The target is the uncharacterized protein UNCMA_09870 from Methanocella arvoryzae.

Target sequence: MKEEEIIDAVYQAVVDHIYSVVPAKRIADLDISIGIEGRDLTIDITLVTDRTQEIDQKTIEEAIKVATEKADELMAKND

Starting minibinder sequence: MSREERIIVAAAIAATILALAALMNPEGGEVTIKMTLEELEELLDEYEREMKKNGEEFLRKQAEKILNQ

Predicted complex (target, then binder):
Amino acid sequence: MKEEEIIDAVYQAVVDHIYSVVPAKRIADLDISIGIEGRDLTIDITLVTDRTQEIDQKTIEEAIKVATEKADELMAKND
Amino acid sequence: MSREERIIVAAAIAATILALAALMNPEGGEVTIKMTLEELEELLDEYEREMKKNGEEFLRKQAEKILNQ
């Protein structure tokens, strides 16, 4: 793959997974910086979210489940 | 997996961890993850080892690291 194609694929994967876990209406800003210099790649992701109404144990546990499911789907799809 | 596929998968896992950290932050605000290629590959290796037993705990611990810096 060309460098541009790699950057685009990484960018799209990052965007897709963030939005699958965090509701779009709670995302105030998403900044993705991807750099390639020779064989080195760096990724710098900053996510800004709005204040949530209340956090309880159940909400946190559900978020962990969603995040785990997405990560597992990604691994199974590429396995 | 090709090297390019490993980078993409690792980046998606990093993004998932960041998203989880954001959800665990009730006040809202800014969360950041910065990784080199080596760190991305290491993250993927760690997740592969943990996913069968402790995938939820691994992601939770990584998200807590982001929140605590």

All structures and binding outcomes here are computed predictions, and none comes from a measurement.

## Round 1

Problem: The binder receives E30->P/L37->E/E56->R, in its strand, second helix and third helix respectively. How does it compare with the starting design?

Solution: The combination is predicted to be slightly advantageous and becomes the best design so far. Binder E30 lies against target T46 and V48, whereas P30 only grazes that stretch. E37 keeps the backbone hydrogen bond and packing that L37 has with target L41 and adds a side-chain hydrogen bond to its backbone, though it brings a negative charge near target D40. R56, like E56, rests on target I64 and T68. Elsewhere, binder R3 and I7 pick up target R39 and L41, respectively. Because the mutations arrive together, none can be credited alone.

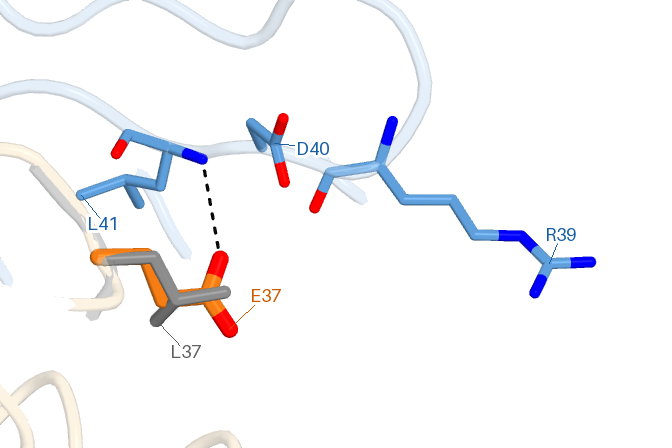
Binder L37->E beside target R39, D40 and L41, with the old side chain gray, the new one orange and target residues blue. Dashes in these pictures mark polar contacts in a single prediction; the description keeps to bonds found in a majority of the models.

## Round 2

Problem: What does L44->E, in the binder's second helix, do to the best design so far?

Solution: The modelled interaction gets slightly weaker, so L44 stays. Leucine sits against target M75, which glutamate hardly reaches. A charged group is probably a poorer neighbor for the nonpolar methionine, and small packing gains elsewhere do not make up the difference.

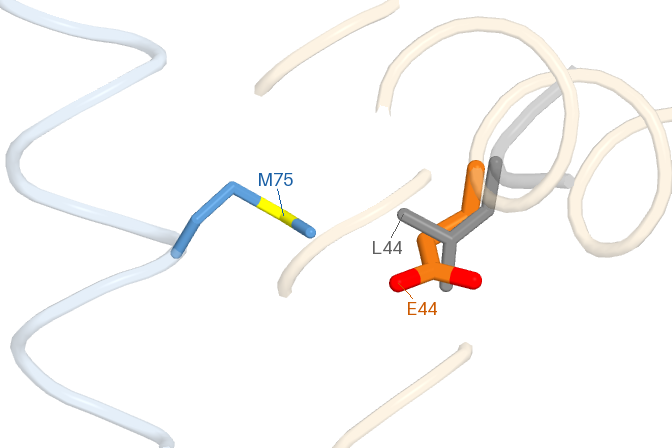
Binder L44->E next to target M75.

## Round 3

Problem: E37->L restores the original residue near the start of the binder's second helix. What follows?

Solution: The reversal is predicted to be harmless but brings no gain, and E37 remains. Leucine keeps the backbone hydrogen bond and packing with target L41. It gives up the side-chain hydrogen bond but also removes the like charge near target D40, effects that may cancel. This suggests that L37->E alone does not account for the gain in round 1.

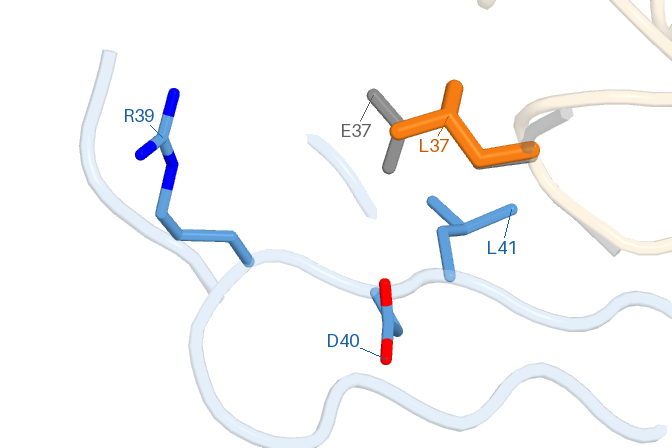
Binder E37->L with target R39, D40 and L41.

## Round 4

Problem: Farther along the binder's second helix, what is the effect of M51->R?

Solution: The modelled interaction gets stronger, and R51 is carried forward. Methionine touches target D72 and M75 but has little to offer the aspartate's charge. Arginine preserves the packing on M75 and forms a salt bridge with D72. With no other contacts changing, the likely benefit is a polar partner for D72 on a side chain long enough to lie along M75.

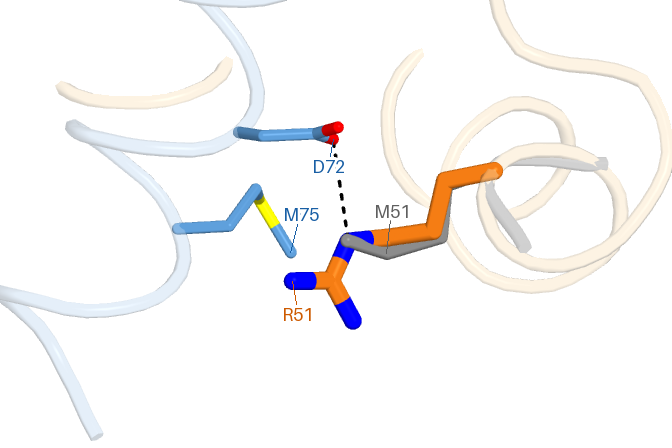
Binder M51->R alongside target D72 and M75.

## Round 5

Problem: T32->S removes a methyl group from the binder's strand. How does the design respond?

Solution: Predicted binding is about the same, so T32 is retained. Threonine hydrogen-bonds to target T46, while serine simply touches it. Salt bridges appear between binder K34 and target D44 and between binder R56 and target E61. Either these compensate or the lost bond contributes little.

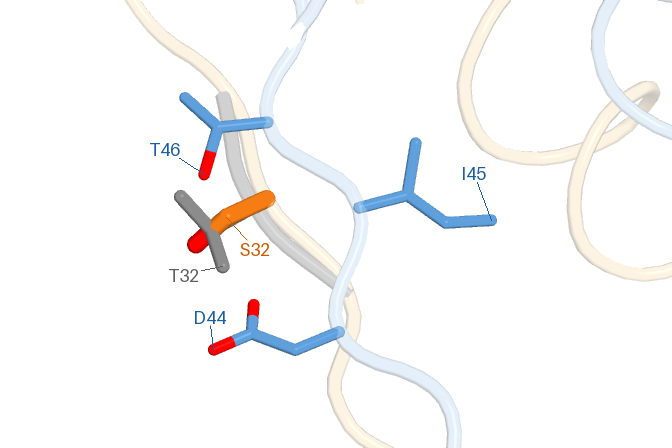
Binder T32->S across from target D44, I45 and T46.

## Round 6

Problem: What happens when Y47->F takes the hydroxyl off a ring in the binder's second helix?

Solution: The mutation is predicted to be tolerated, without improving on Y47, which stays. Phenylalanine still covers target A71 and M75, but the hydrogen bond to target D72 becomes a simple contact. The ring's packing seems to matter more than the hydroxyl, at least while binder R51 is available to pair with D72.

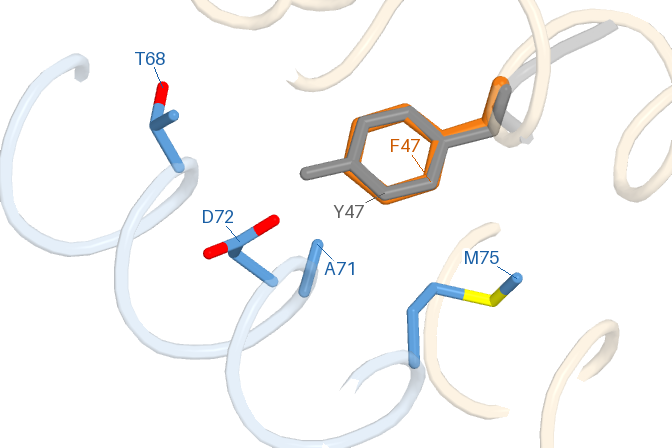
Binder Y47->F among target T68, A71, D72 and M75.

## Round 7

Problem: R56->K exchanges one positive side chain for another in the binder's third helix. Does the prediction move?

Solution: The modelled interaction holds steady, and R56 is kept. Arginine lies against target I64, K65 and T68, and lysine retains I64 and T68. The starting glutamate touches those same residues, so the aliphatic stem common to these side chains may be what this patch uses.

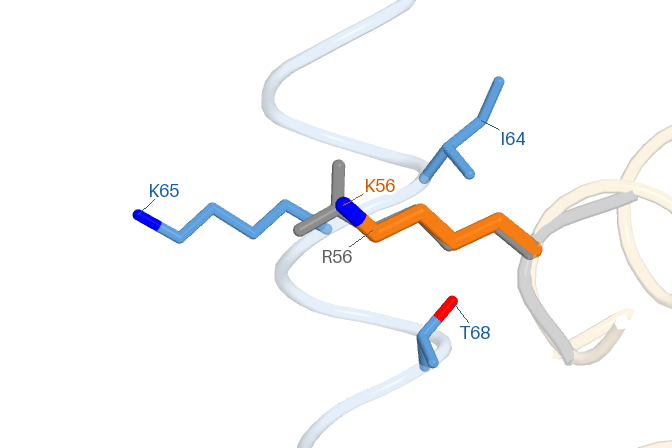
Binder R56->K near target I64, K65 and T68.

## Round 8

Problem: How does the binder fare with E37->N, which puts a short, neutral amide in its second helix?

Solution: This mutation is predicted to be harmless, with no advantage, and is not adopted. Asparagine preserves the backbone and side-chain hydrogen bonds to target L41 and removes the like charge beside target D40, but it no longer packs against L41. Relieving the repulsion apparently buys little, or the lost packing offsets it.

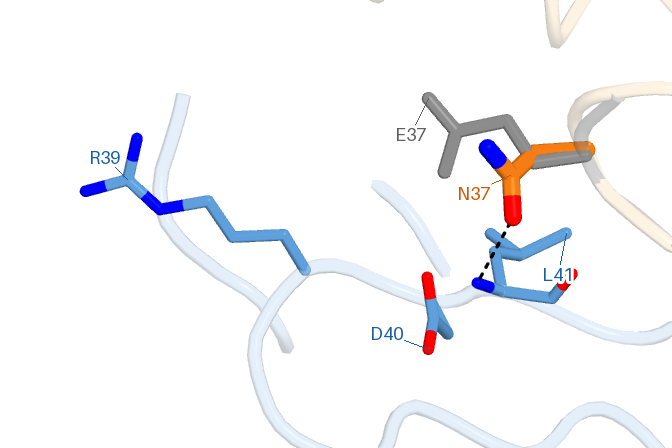
Binder E37->N beside target R39, D40 and L41.

## Round 9

Problem: M35->Q makes a position in the binder's strand more polar. What is the result?

Solution: Expected binding hardly changes, leaving M35 in place. Both residues form a backbone hydrogen bond with target I43, and glutamine also leans on that residue. Such strand pairing runs through the main chain, which may explain why a side chain of similar length but different polarity serves equally well.

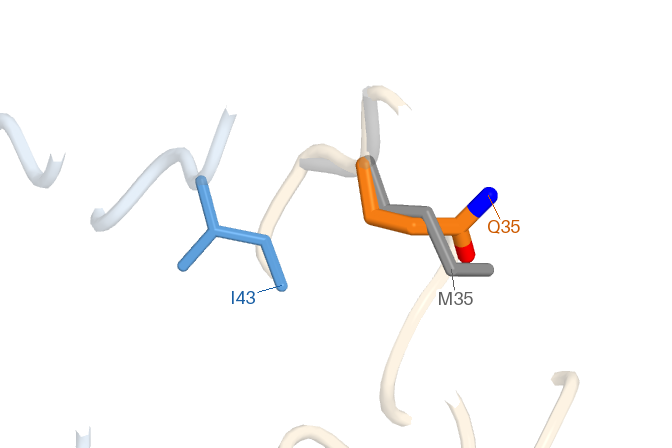
Binder M35->Q next to target I43.

## Round 10

Problem: In the binder's first helix, A22->H replaces a methyl group with a side chain capable of hydrogen bonding. How does it compare?

Solution: The mutation is predicted to be severely damaging, and A22 stays. Alanine nestles against target L47. Histidine extends to target V48 and T49 as well, hydrogen-bonding to the side chain and backbone of T49. Along the same binder helix, however, A19, E4 and R3 lose their contacts with target I18, M1 and R39, respectively. A plausible reading is that the ring is too bulky and shifts the helix on the target, so that added local contacts come with a poorer overall fit.

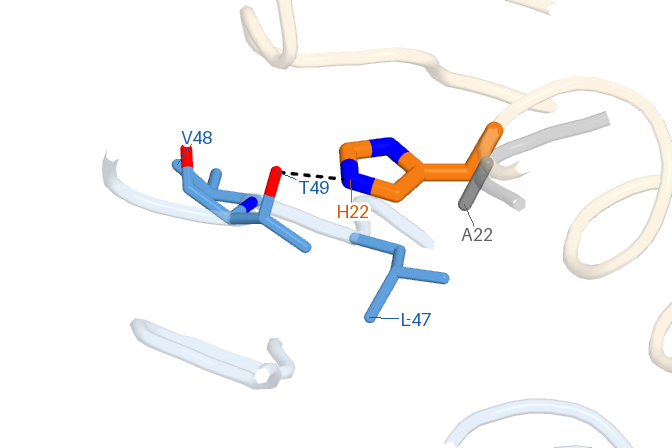
Binder A22->H with target L47, V48 and T49.

## Round 11

Problem: What comes of I33->L, which moves a side-chain branch point in the binder's strand?

Solution: Leucine is predicted to be tolerated but no better, so the design keeps I33. The backbone hydrogen bond to target I45 survives, while side-chain packing on I45 is lost. Elsewhere, binder E4 trades contact with target M1 for a salt bridge to target K2. As at binder position 35, preserved backbone pairing may be what counts most.

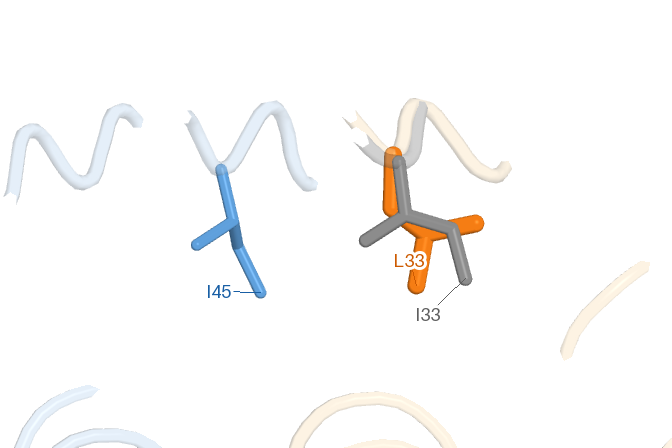
Binder I33->L opposite target I45.

## Round 12

Problem: E37->L comes up again in the second helix, now in a binder carrying R51. What does it do here?

Solution: The modelled interaction is essentially unchanged, and E37 stays. Leucine again holds the backbone bond and packing with target L41, shedding both the side-chain hydrogen bond and the charge near target D40. Glutamate, asparagine and leucine all perform alike here, consistent with their shared backbone bond being the useful feature.

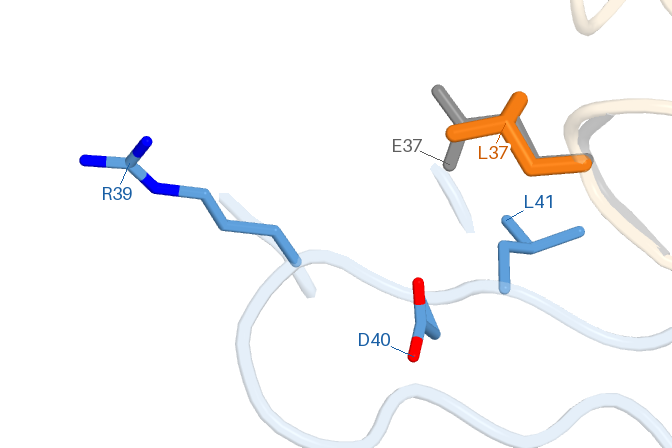
Binder E37->L near target R39, D40 and L41.

## Round 13

Problem: R3->W places a large aromatic residue at the beginning of the binder's first helix. What is the outcome?

Solution: The swap is predicted to be neutral and is not carried forward. Arginine hydrogen-bonds to the backbone of target R39 while sitting near its positive charge. Tryptophan instead rests against target I6 and R39. A polar contact burdened by repulsion seems to be worth about as much as this new packing.

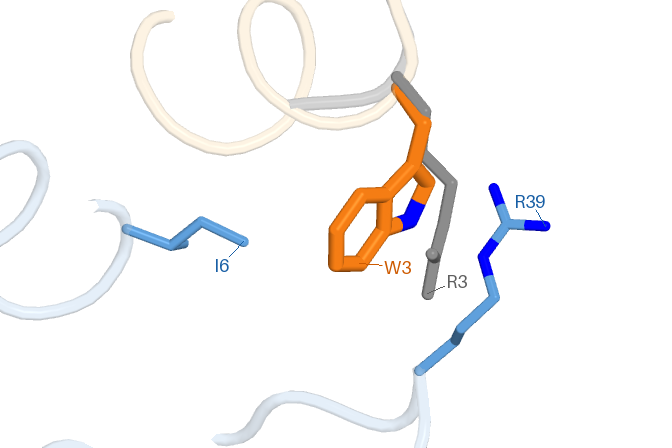
Binder R3->W with target I6 and R39.

## Round 14

Problem: How does L18->M, a more flexible side chain in the binder's first helix, affect the design?

Solution: Methionine is predicted to be harmless, though no improvement, and L18 remains. Leucine sits on target I45 and L47, and methionine keeps these while also reaching target T46. Binder I33, meanwhile, loses its packing on I45. This nonpolar face of the target's strand appears to accept either hydrophobic shape.

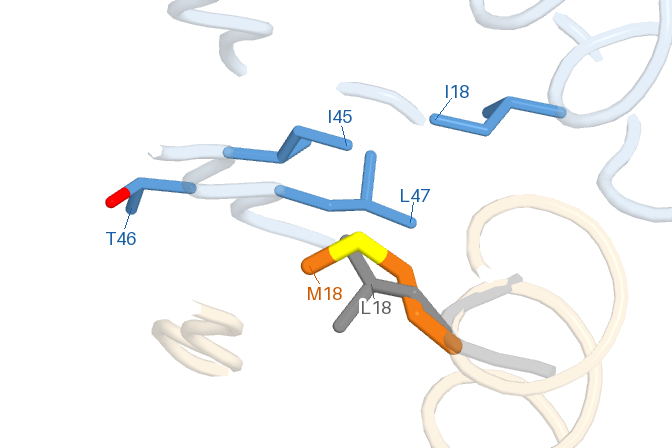
Binder L18->M among target I18, I45, T46 and L47.

## Round 15

Problem: R51->Q removes a positive charge from the binder's second helix. What does the model predict?

Solution: The mutation is predicted to be tolerated, with no gain, so R51 is retained. Glutamine replaces the salt bridge to target D72 with a hydrogen bond and still lies along target M75. Together with round 4, this suggests that the advantage over methionine comes from a polar bond to D72, and that a full charge is unnecessary.

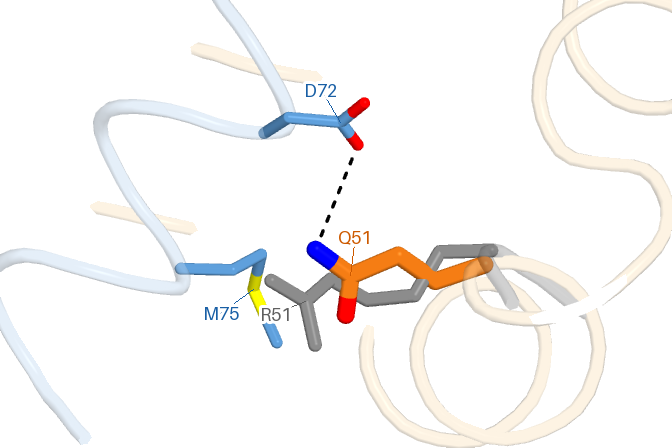
Binder R51->Q beside target D72 and M75.

## Round 16

Problem: T16->S removes a methyl group midway along the binder's first helix. What is its effect?

Solution: The mutation is predicted to be helpful, and S16 is adopted. Threonine hydrogen-bonds to target H17 and touches target A67, whereas serine keeps only the bond. Nearby, the backbone of binder A12 gains a hydrogen bond to H17, and binder L20 gains contact with target V21. The smaller residue may let the helix settle more snugly against the target.

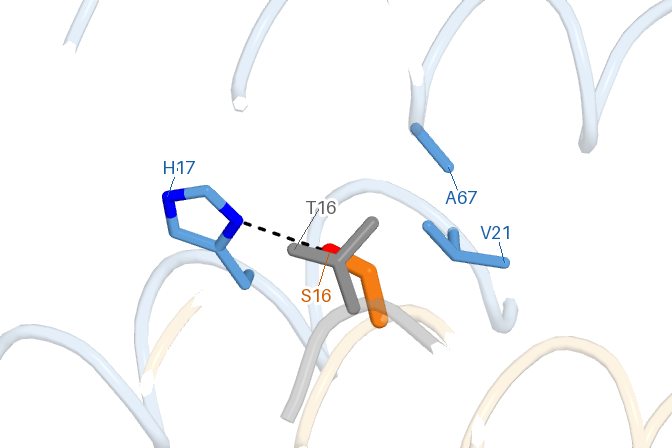
Binder T16->S with target H17, V21 and A67.

## What the predictions favor

The best design overall carries E30->P/L37->E/E56->R from round 1, M51->R from round 4 and T16->S from round 16. Its modelled interaction is far stronger than that of the starting design, and its interface is predicted with confidence.

Final sequence: MSREERIIVAAAIAASILALAALMNPEGGPVTIKMTEEELEELLDEYERERKKNGREFLRKQAEKILNQ

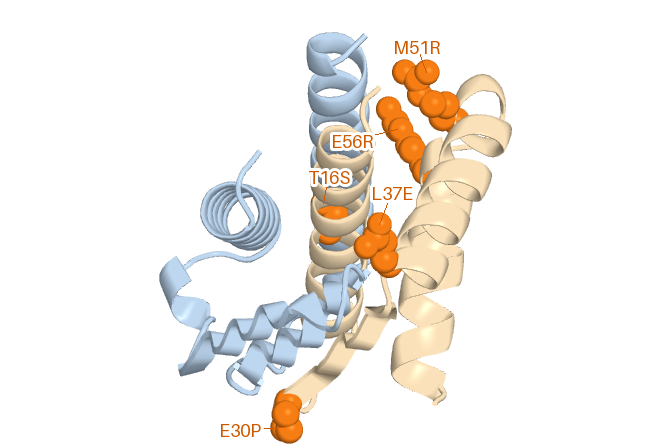
The whole final complex, with the target pale blue, the binder pale orange and side chains that differ from the start as orange spheres.

The predictions favor a binder that pairs its backbone with target L41, I43, I45, L47 and T49, through binder positions 37, 35, 33, 31 and 29. Side chains have some latitude here, since the substitutions tried singly at 33, 35 and 37 keep the pairing and are tolerated.

In the binder's first helix, the favored pattern mixes small and hydrophobic residues. Binder A12, A15 and A19 meet the target helix bearing V14, H17, I18 and V21, and serine is preferred to threonine at binder position 16 as a partner for target H17. Leucine or methionine at binder position 18 covers target I45 and L47, with binder A22 also fitting against L47.

Around target M75 and D72, the models favor a nonpolar residue at binder position 44, an aromatic ring at 47 and a long hydrogen-bond donor, arginine or glutamine, at 51. Arginine or lysine at binder position 56 suits target I64 and T68. The changes to avoid are glutamate at binder position 44, which carries a slight predicted cost, and above all a bulky residue such as histidine at 22.